A binder for this bacterial MORN repeat variant has to satisfy a chemically mixed surface. The site is built largely of β-strands, where aromatic and aliphatic side chains lie among acids and bases, and covering the greasy parts risks burying a charge without a partner.

Target sequence: MKRNLTIIFFVLIYNICNSQHSERFLEFVKDLKEIGCKTDTTYYKNGNIRWIESWITYEYNSEEYSTGSGRQVQYYKNGQLANESYLDKYGNILSWKGFDRNGNKTIESVTTEIDSDAESLTELFNSTTDTKFKRYNRLYKCLRKSGNCYLHKEGERVNGKKKGVWTTYYDNGKIKKKKEY

Starting binder, a 63-residue miniprotein: MRRRRRFGFIFITFEDPNGRLYIIDVRVLQDGTVVLEIFDKDRDTYTRTTITLEEFEELLDEI

Predicted complex (target, then binder):
Amino acid sequence: MKRNLTIIFFVLIYNICNSQHSERFLEFVKDLKEIGCKTDTTYYKNGNIRWIESWITYEYNSEEYSTGSGRQVQYYKNGQLANESYLDKYGNILSWKGFDRNGNKTIESVTTEIDSDAESLTELFNSTTDTKFKRYNRLYKCLRKSGNCYLHKEGERVNGKKKGVWTTYYDNGKIKKKKEY
Amino acid sequence: MRRRRRFGFIFITFEDPNGRLYIIDVRVLQDGTVVLEIFDKDRDTYTRTTITLEEFEELLDEI
Repeated sequence: MKRNLTIIFFVLIYNICNSQHSERFLEFVKDLKEIGCKTDTTYYKNGNIRWIESWITYEYNSEEYSTGSGRQVQYYKNGQLANESYLDKYGNILSWKGFDRNGNKTIESVTTEIDSDAESLTELFNSTTDTKFKRYNRLYKCLRKSGNCYLHKEGERVNGKKKGVWTTYYDNGKIKKKKEY
Repeated sequence: MRRRRRFGFIFITFEDPNGRLYIIDVRVLQDGTVVLEIFDKDRDTYTRTTITLEEFEELLDEI
């Protein structure tokens, strides 16, 4: 019983992650030929890591196209993690987290749907307005006086605009307000 | 044929001297245009703007 529930749980999580792209989007990208990947590390003057960037390169129409893919990391100069994100193989954001200089999480976002109005691979690579996404956001707030950090707001954005129910919390976790967009 | 590059999203977290947090989505287009989506966390607002690649490099030097 518990073993089967664990398997079902992993299958459900796996399917949720893999269902972010529409079938139409996947049809567009199926002809991309992956020809390479690399990870680049950039440093501050003091020797601390600034960026870790993962890249993938495709061949299409006798040209090379490169985009960010996989794990992307930014650090503050003091060595504290500032941002961590995960991209799909096509440069779309799957998830990301932001932190302040003291290591407190300030925001996290998970992409739940990725689609595009593009009608070809060429159009997809030449346009910034044709990727459509739904993301669930959690915004955290840290009180200056107490230093307490808590979930302040959460809700969905569709193409950057708030949608559906947004919940605002007091610093004790109780619901302060719900608003629908 | 020219090599073309689609620069995927990079998230830049920037904290100004007053402690205000900005999160910047960066996308570099094939023609060198850079699209920024700037989230002002304290105001809970998004601003979309475009700059040149040179302007973007100057922005990186400031943050």

All structures and outcomes here come from computer prediction, with no laboratory measurement. Each round alters the current lead, beginning with the starting binder. Changed residues always belong to the binder, and the partners they touch belong to the target.

## Round 1: The helix

Asp61, in the binder's helix, has no lasting contact with the target. What does the longer acid of Asp61Glu do?

Prediction: The variant scores level with the current lead and is not kept. Glu61 finds no steady partner either.

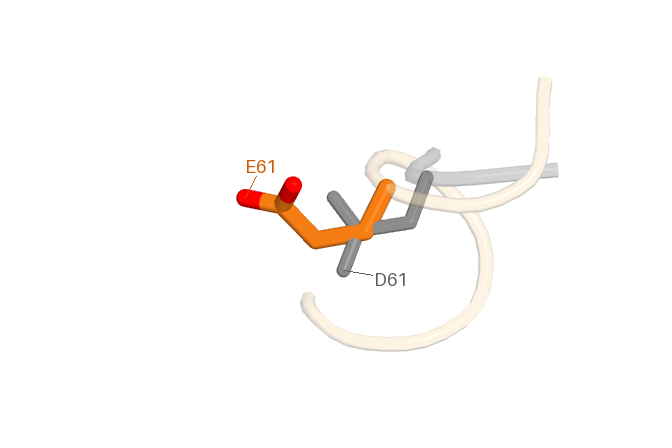
Asp61Glu, with the old side chain gray and the new one orange; target residues, blue in these close-ups, are too distant to appear. In every panel, a dashed line is a polar contact in that particular model; only those that persist from model to model count as bonds in the text.

## Round 2: Neighbors on strand 2

Phe9 only grazes the target's Leu87, Gly91 and Ile93, while Ile10 rests against Trp51. How does the more polar Phe9Ser + Ile10Lys fare?

Prediction: It comes out ahead and becomes the current lead. Ser9 forms a backbone hydrogen bond with Gly91, and Lys10 retains Trp51 while adding a salt bridge to Glu53. Lysine plausibly suits this spot by combining a greasy stem with a charged tip, though either change could be responsible.

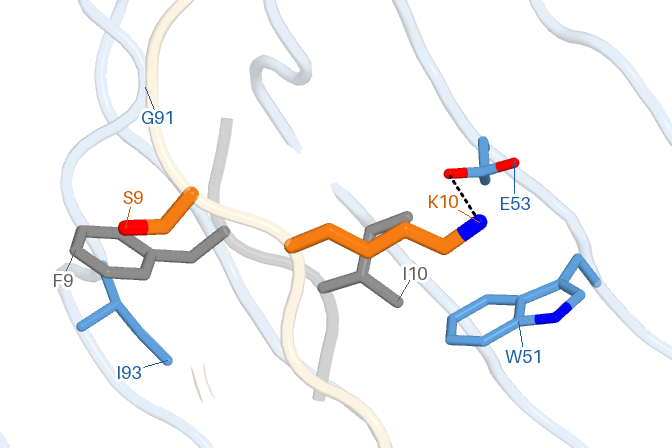
Phe9Ser + Ile10Lys beside target Trp51, Glu53, Gly91 and Ile93.

## Round 3: Larger side chains

Thr13, on strand 2, touches Ala82 and hydrogen-bonds to Gln74 and Asn83. Asp44, on strand 5, forms salt bridges with Lys153, Arg157 and Lys162. What follows from Thr13Met + Asp44Trp?

Prediction: The pair is predicted to destabilize the complex severely and is dropped. No reliable binding arrangement emerges. Lost charge pairing and added bulk are both possible causes.

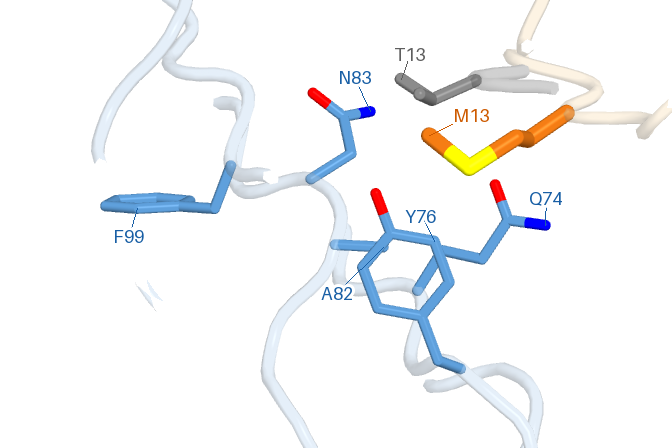
Thr13Met near target Gln74, Tyr76, Ala82 and Asn83.

## Round 4: An acid on strand 3

Asp25 has no steady partner. Does the extra methylene of Asp25Glu matter?

Prediction: The change is predicted to improve binding and is carried forward. Glu25 makes a salt bridge with the target's Arg135. Since the charge is unchanged, reach is the likely explanation.

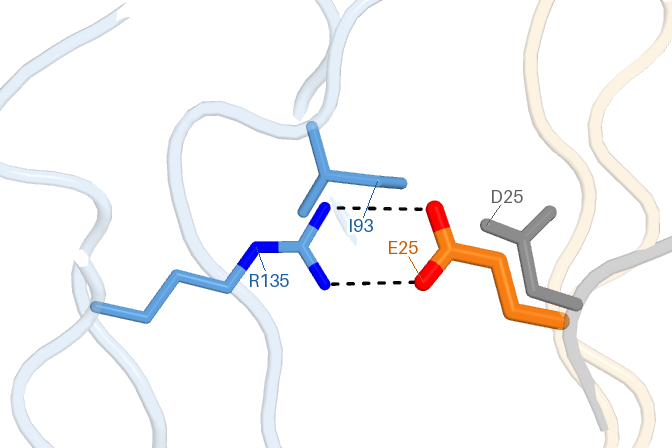
Asp25Glu with target Ile93 and Arg135.

## Round 5: An amide on strand 4

Val35 makes no consistent contact with the target. What happens with Val35Asn?

Prediction: It scores below the current lead and is set aside. Asn35 also lacks a partner, and the binder's Asp31 and Thr33 stop resting against the target's Thr128. Asparagine favors strands less than valine does, so the cost may be indirect.

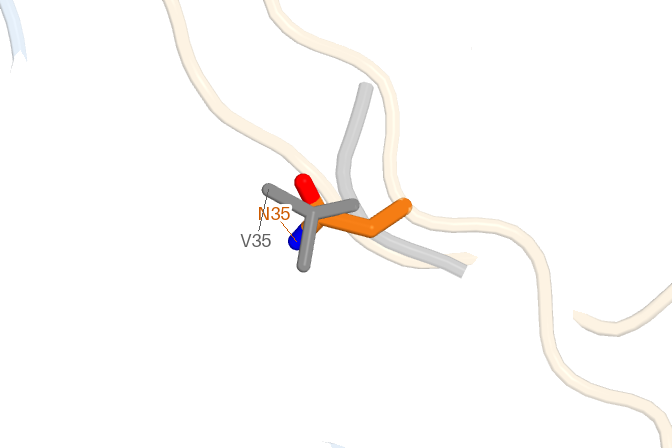
Val35Asn, with no target residue near enough to draw.

## Round 6: Basic residues

Arg5, on strand 1, bridges to Glu63, lies against Tyr65 and pairs its backbone with Glu64 and Ser66. Lys41, in a loop, touches Thr106 and hydrogen-bonds to the backbone of Tyr140. How does Arg5Gln + Lys41Arg compare?

Prediction: The pair is predicted to impair binding and is discarded. Gln5 preserves the backbone pairing but loses the salt bridge, while Arg41 holds Tyr140 and trades Thr106 for Leu139. The missing charge is a reasonable suspect, though not isolated.

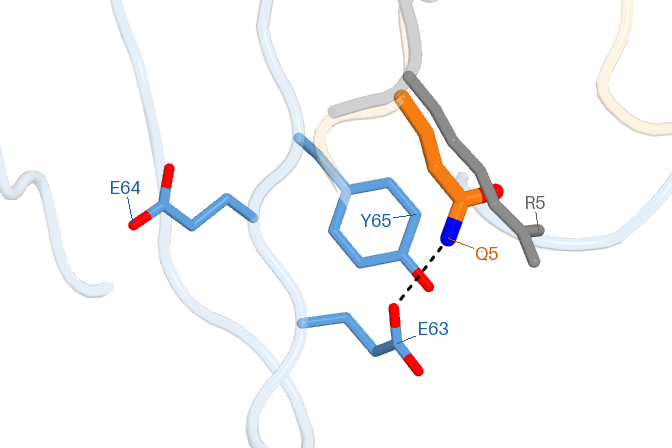
Arg5Gln alongside target Glu63, Glu64 and Tyr65.

## Round 7: Shifting charges

Arg6, on strand 1, leans on Trp55, and Asp44 faces the target's basic cluster. What is the effect of Arg6Glu + Asp44Asn?

Prediction: The variant falls far behind, with no dependable docked structure, and is dropped. Asparagine matches aspartate in size but lacks its charge. Together with round 3, this suggests the cluster wants an acid, although the charge reversal at position 6 may contribute.

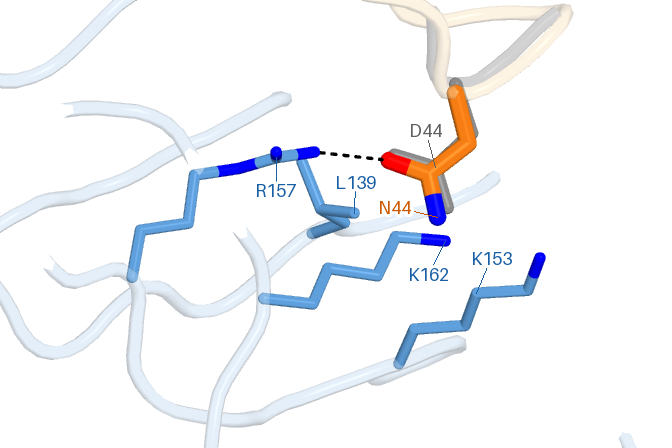
Asp44Asn near target Lys153, Arg157 and Lys162.

## Round 8: A ring and an amide

Arg5 pairs with Glu63, while the loop residue Asp31 touches Ser127 and hydrogen-bonds to Thr128. Where does Arg5Tyr + Asp31Asn land?

Prediction: It lands below the current lead, which stays. Tyr5 lies against Glu63 and Tyr65 without a salt bridge, and Asn31 merely brushes Asn126. Both positions give up polar interactions, so either could explain the decline.

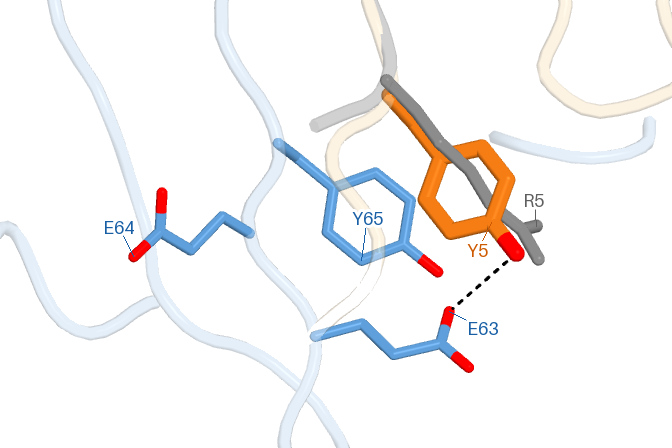
Arg5Tyr with target Glu63, Glu64 and Tyr65.

## Round 9: Positions 7 and 13

The loop residue Phe7 nestles among Tyr58, Tyr65 and Tyr90, with backbone bonds to Ser66 and Thr67. Thr13 bonds to Gln74 and Asn83 and touches Tyr76. What about Phe7Asn + Thr13Gln?

Prediction: Binding is predicted to suffer badly, and the pair is rejected. The binder's placement becomes uncertain. A small amide probably cannot replace a ring among tyrosines, and glutamine, like methionine earlier, may be too long for position 13.

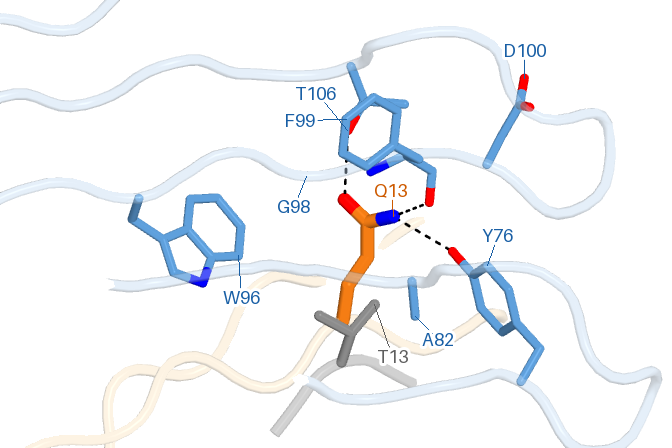
Thr13Gln near target Tyr76, Ala82, Trp96 and Phe99.

## Round 10: Nonpolar replacements

Phe11, on strand 2, sits against Ile93 and Trp96. Thr33, on strand 4, hydrogen-bonds to Thr128. How does the complex respond to Phe11Met + Thr33Ile?

Prediction: The pair is predicted to stabilize it and becomes the current lead. Met11 keeps both partners, whereas Ile33 loses the hydrogen bond and hardly meets Thr128. Elsewhere, the binder's Phe7 gains Phe125 and its Glu25 gains Ile93. Flexible methionine may let neighbors settle, but the local contacts offer no clear explanation.

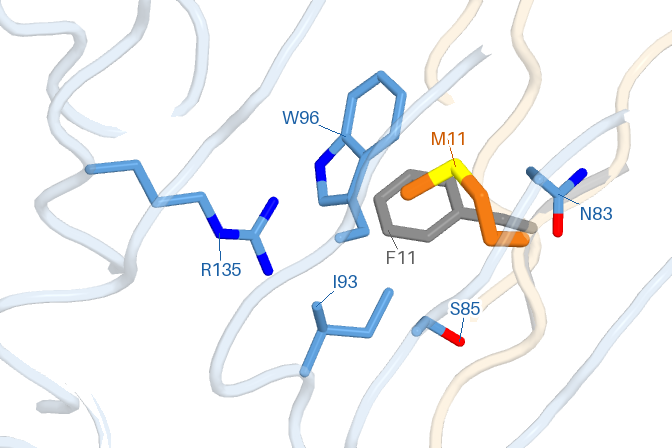
Phe11Met with target Asn83, Ile93 and Trp96.

## Round 11: Around the first strand

Arg5 now bonds to Asn126 as well as Glu63, Glu64 and Ser66. Gly8, in the following loop, skims Thr67, Tyr90 and Gly91. What does Arg5Lys + Gly8Leu do?

Prediction: It scores far below the current lead and is abandoned. Leu8 reaches Trp55, but Lys5 retains only a faint touch on Ser66, and the binder's Phe7 loses Tyr58 and Tyr65. The segment may need glycine's flexibility, arginine's broad hydrogen-bonding head, or both.

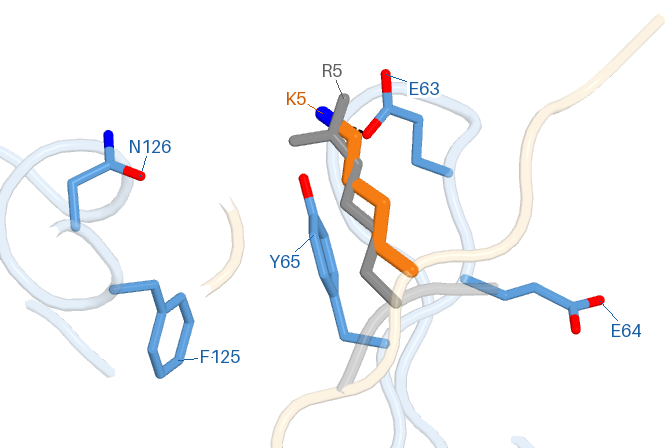
Arg5Lys near target Glu63, Glu64, Tyr65 and Asn126.

## Round 12: Adjacent strands

Ile23, on strand 3, contacts Trp96, and Val35 still has no steady partner. How does Ile23Phe + Val35Asn perform?

Prediction: It comes out ahead and takes over as the current lead. Phe23 spans Trp96, Gly98 and Ile107, plausibly filling space left open above the glycine. Asn35 now hydrogen-bonds to Asp130. Val35Asn alone scored worse in an earlier background, so it may either benefit from its new surroundings or be carried by Phe23.

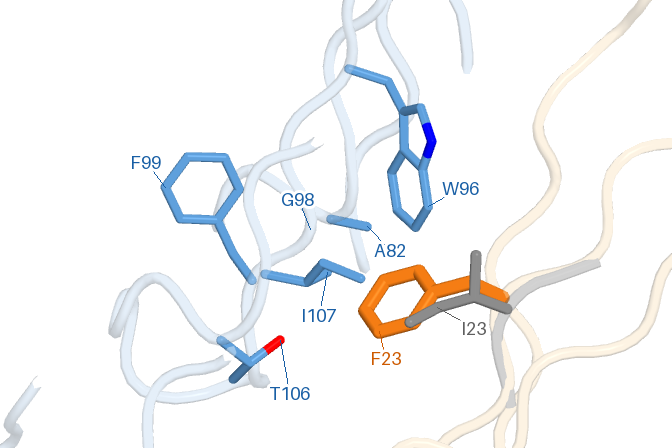
Ile23Phe against target Trp96, Gly98 and Ile107.

## Round 13: Removing charges

Arg6 still lies on Trp55, while Asp31 now has no stable contact. What comes of Arg6Gln + Asp31Asn?

Prediction: The pair is predicted to weaken binding and is not kept. Gln6 stays on Trp55 and Asn31 grazes Asn126, but the binder's Arg2 loses its salt bridge to Glu59, and its Arg3 loses backbone pairing with Glu64. The N-terminal segment may be loosening, though neither change is tested alone.

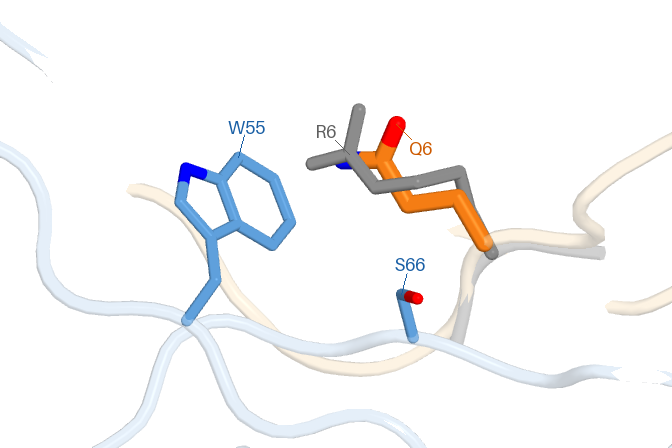
Arg6Gln beside target Trp55 and Ser66.

## Round 14: Shorter side chains

Glu25 touches Ile93 and bridges to Arg135, while Lys41 meets Thr106 and the Tyr140 backbone. How does Glu25Ala + Lys41His rank?

Prediction: It ranks below the current lead and is dropped. Ala25 gives up the salt bridge, and His41 keeps Thr106 but loses Tyr140. The first loss fits the lesson of round 4, though both may count.

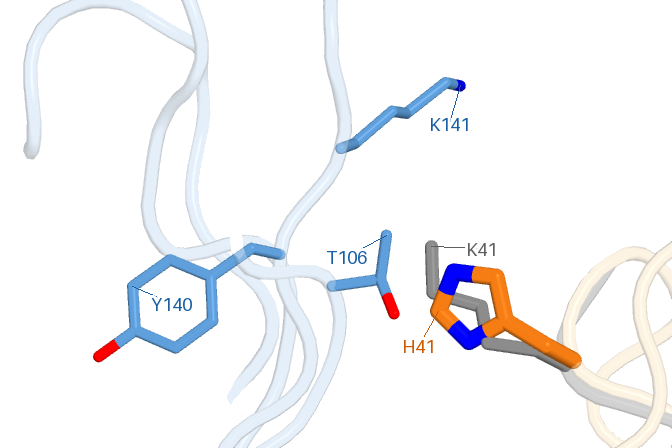
Lys41His with target Thr106, Tyr140 and Lys141.

## Round 15: A hydroxyl at position 39

Phe39, on strand 4, covers Ile107 and Leu139. Does Phe39Tyr make a difference?

Prediction: The two score about the same, so phenylalanine stays. Tyr39 keeps Ile107 but not Leu139, suggesting that the ring's remaining contact suffices.

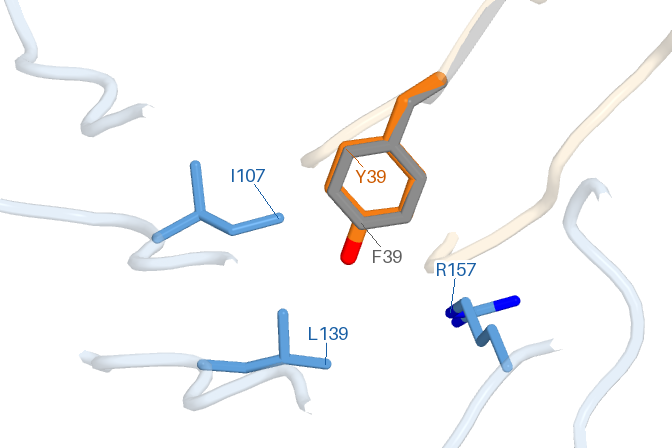
Phe39Tyr near target Ile107, Leu139 and Arg157.

## Round 16: An acid at position 39

Starting again from Phe39 against Ile107 and Leu139, what does Phe39Asp do?

Prediction: It is predicted to destabilize the complex and is discarded. Asp39 scarcely reaches Ile107, and the binder's Arg27, Leu29 and Asn35 lose contacts with Asp130. A short, charged side chain is probably a poor cover for this nonpolar patch.

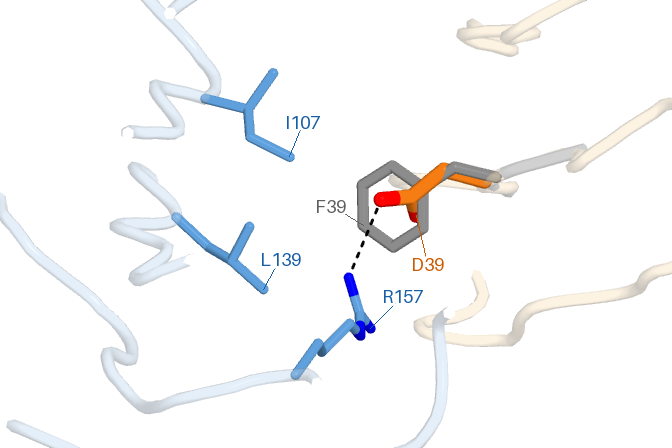
Phe39Asp near target Ile107, Leu139 and Arg157.

## Round 17: Trimming position 13

Thr13 touches Tyr76 and Ala82 and hydrogen-bonds to Gln74 and Asn83. What happens with Thr13Ala?

Prediction: Predicted binding is essentially unchanged, and threonine remains. Ala13 keeps Ala82 and the backbone bond to Gln74, while losing Tyr76 and Asn83. The hydroxyl appears dispensable, so any harm from methionine or glutamine more likely reflects size.

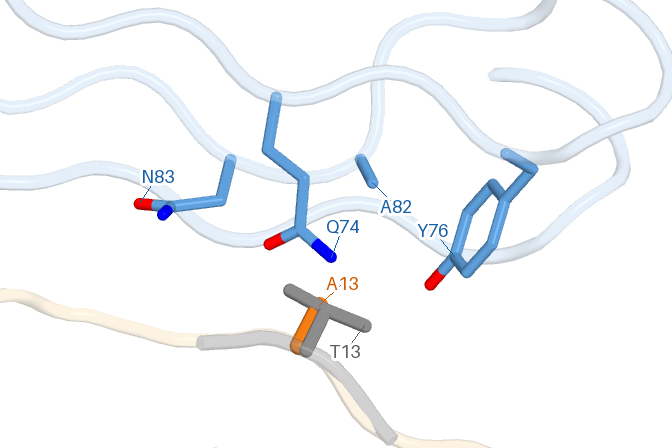
Thr13Ala among target Gln74, Tyr76, Ala82 and Asn83.

## Round 18: Trimming on strands 2 and 3

Ile12 rests on Trp51, and Gln30 touches Asn126 and bonds to the Ser127 backbone. How does Ile12Val + Gln30Ala compare?

Prediction: It is about even with the current lead and is not adopted. Val12 still meets Trp51, and Ala30 keeps Asn126 without the hydrogen bond. Both positions seem to tolerate less bulk.

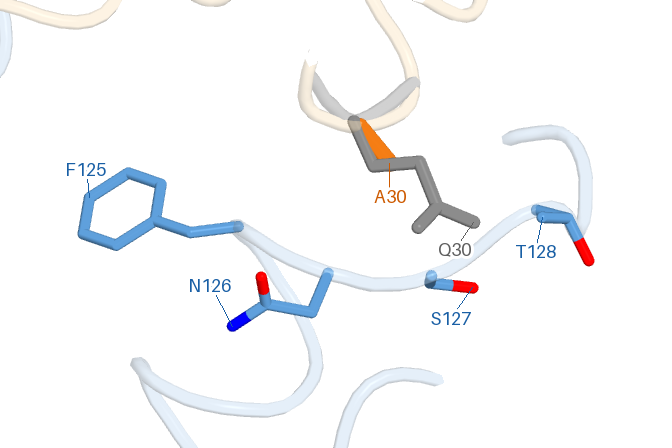
Gln30Ala beside target Phe125, Asn126, Ser127 and Thr128.

## What this target wants

The best design is the lead from round 12, which scores far above the start and has a confidently predicted interface. It carries Phe9Ser + Ile10Lys + Phe11Met + Ile23Phe + Asp25Glu + Thr33Ile + Val35Asn.

Final binder: MRRRRRFGSKMITFEDPNGRLYFIEVRVLQDGIVNLEIFDKDRDTYTRTTITLEEFEELLDEI

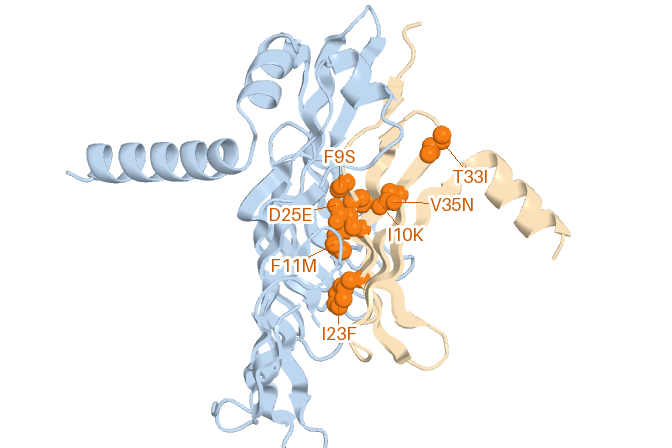
The final complex, with the target pale blue, the binder pale orange and side chains that differ from the start shown as orange spheres.

The predictions favor charges that reach their partners: binder Glu25 to target Arg135, Lys10 to Glu53, Arg5 to Glu63, and Asp44 to the cluster of Lys153, Arg157 and Lys162. They also favor nonpolar cover, with binder Phe7 among the target's tyrosines, Met11 and Phe23 on Trp96, and an aromatic ring at position 39 over Ile107. Backbone pairing with target Glu64, Ser66 and Gly91 helps seat the binder's N-terminal stretch.

The modelled results argue against an acid at binder position 39, long side chains at 13, bulk at Gly8, and replacing Arg5, Arg6, Phe7, Asp31, Lys41 or Asp44. Only the first of these warnings rests on a lone change; the others come from pairs. Positions 12, 30 and 61 look forgiving of the substitutions tried.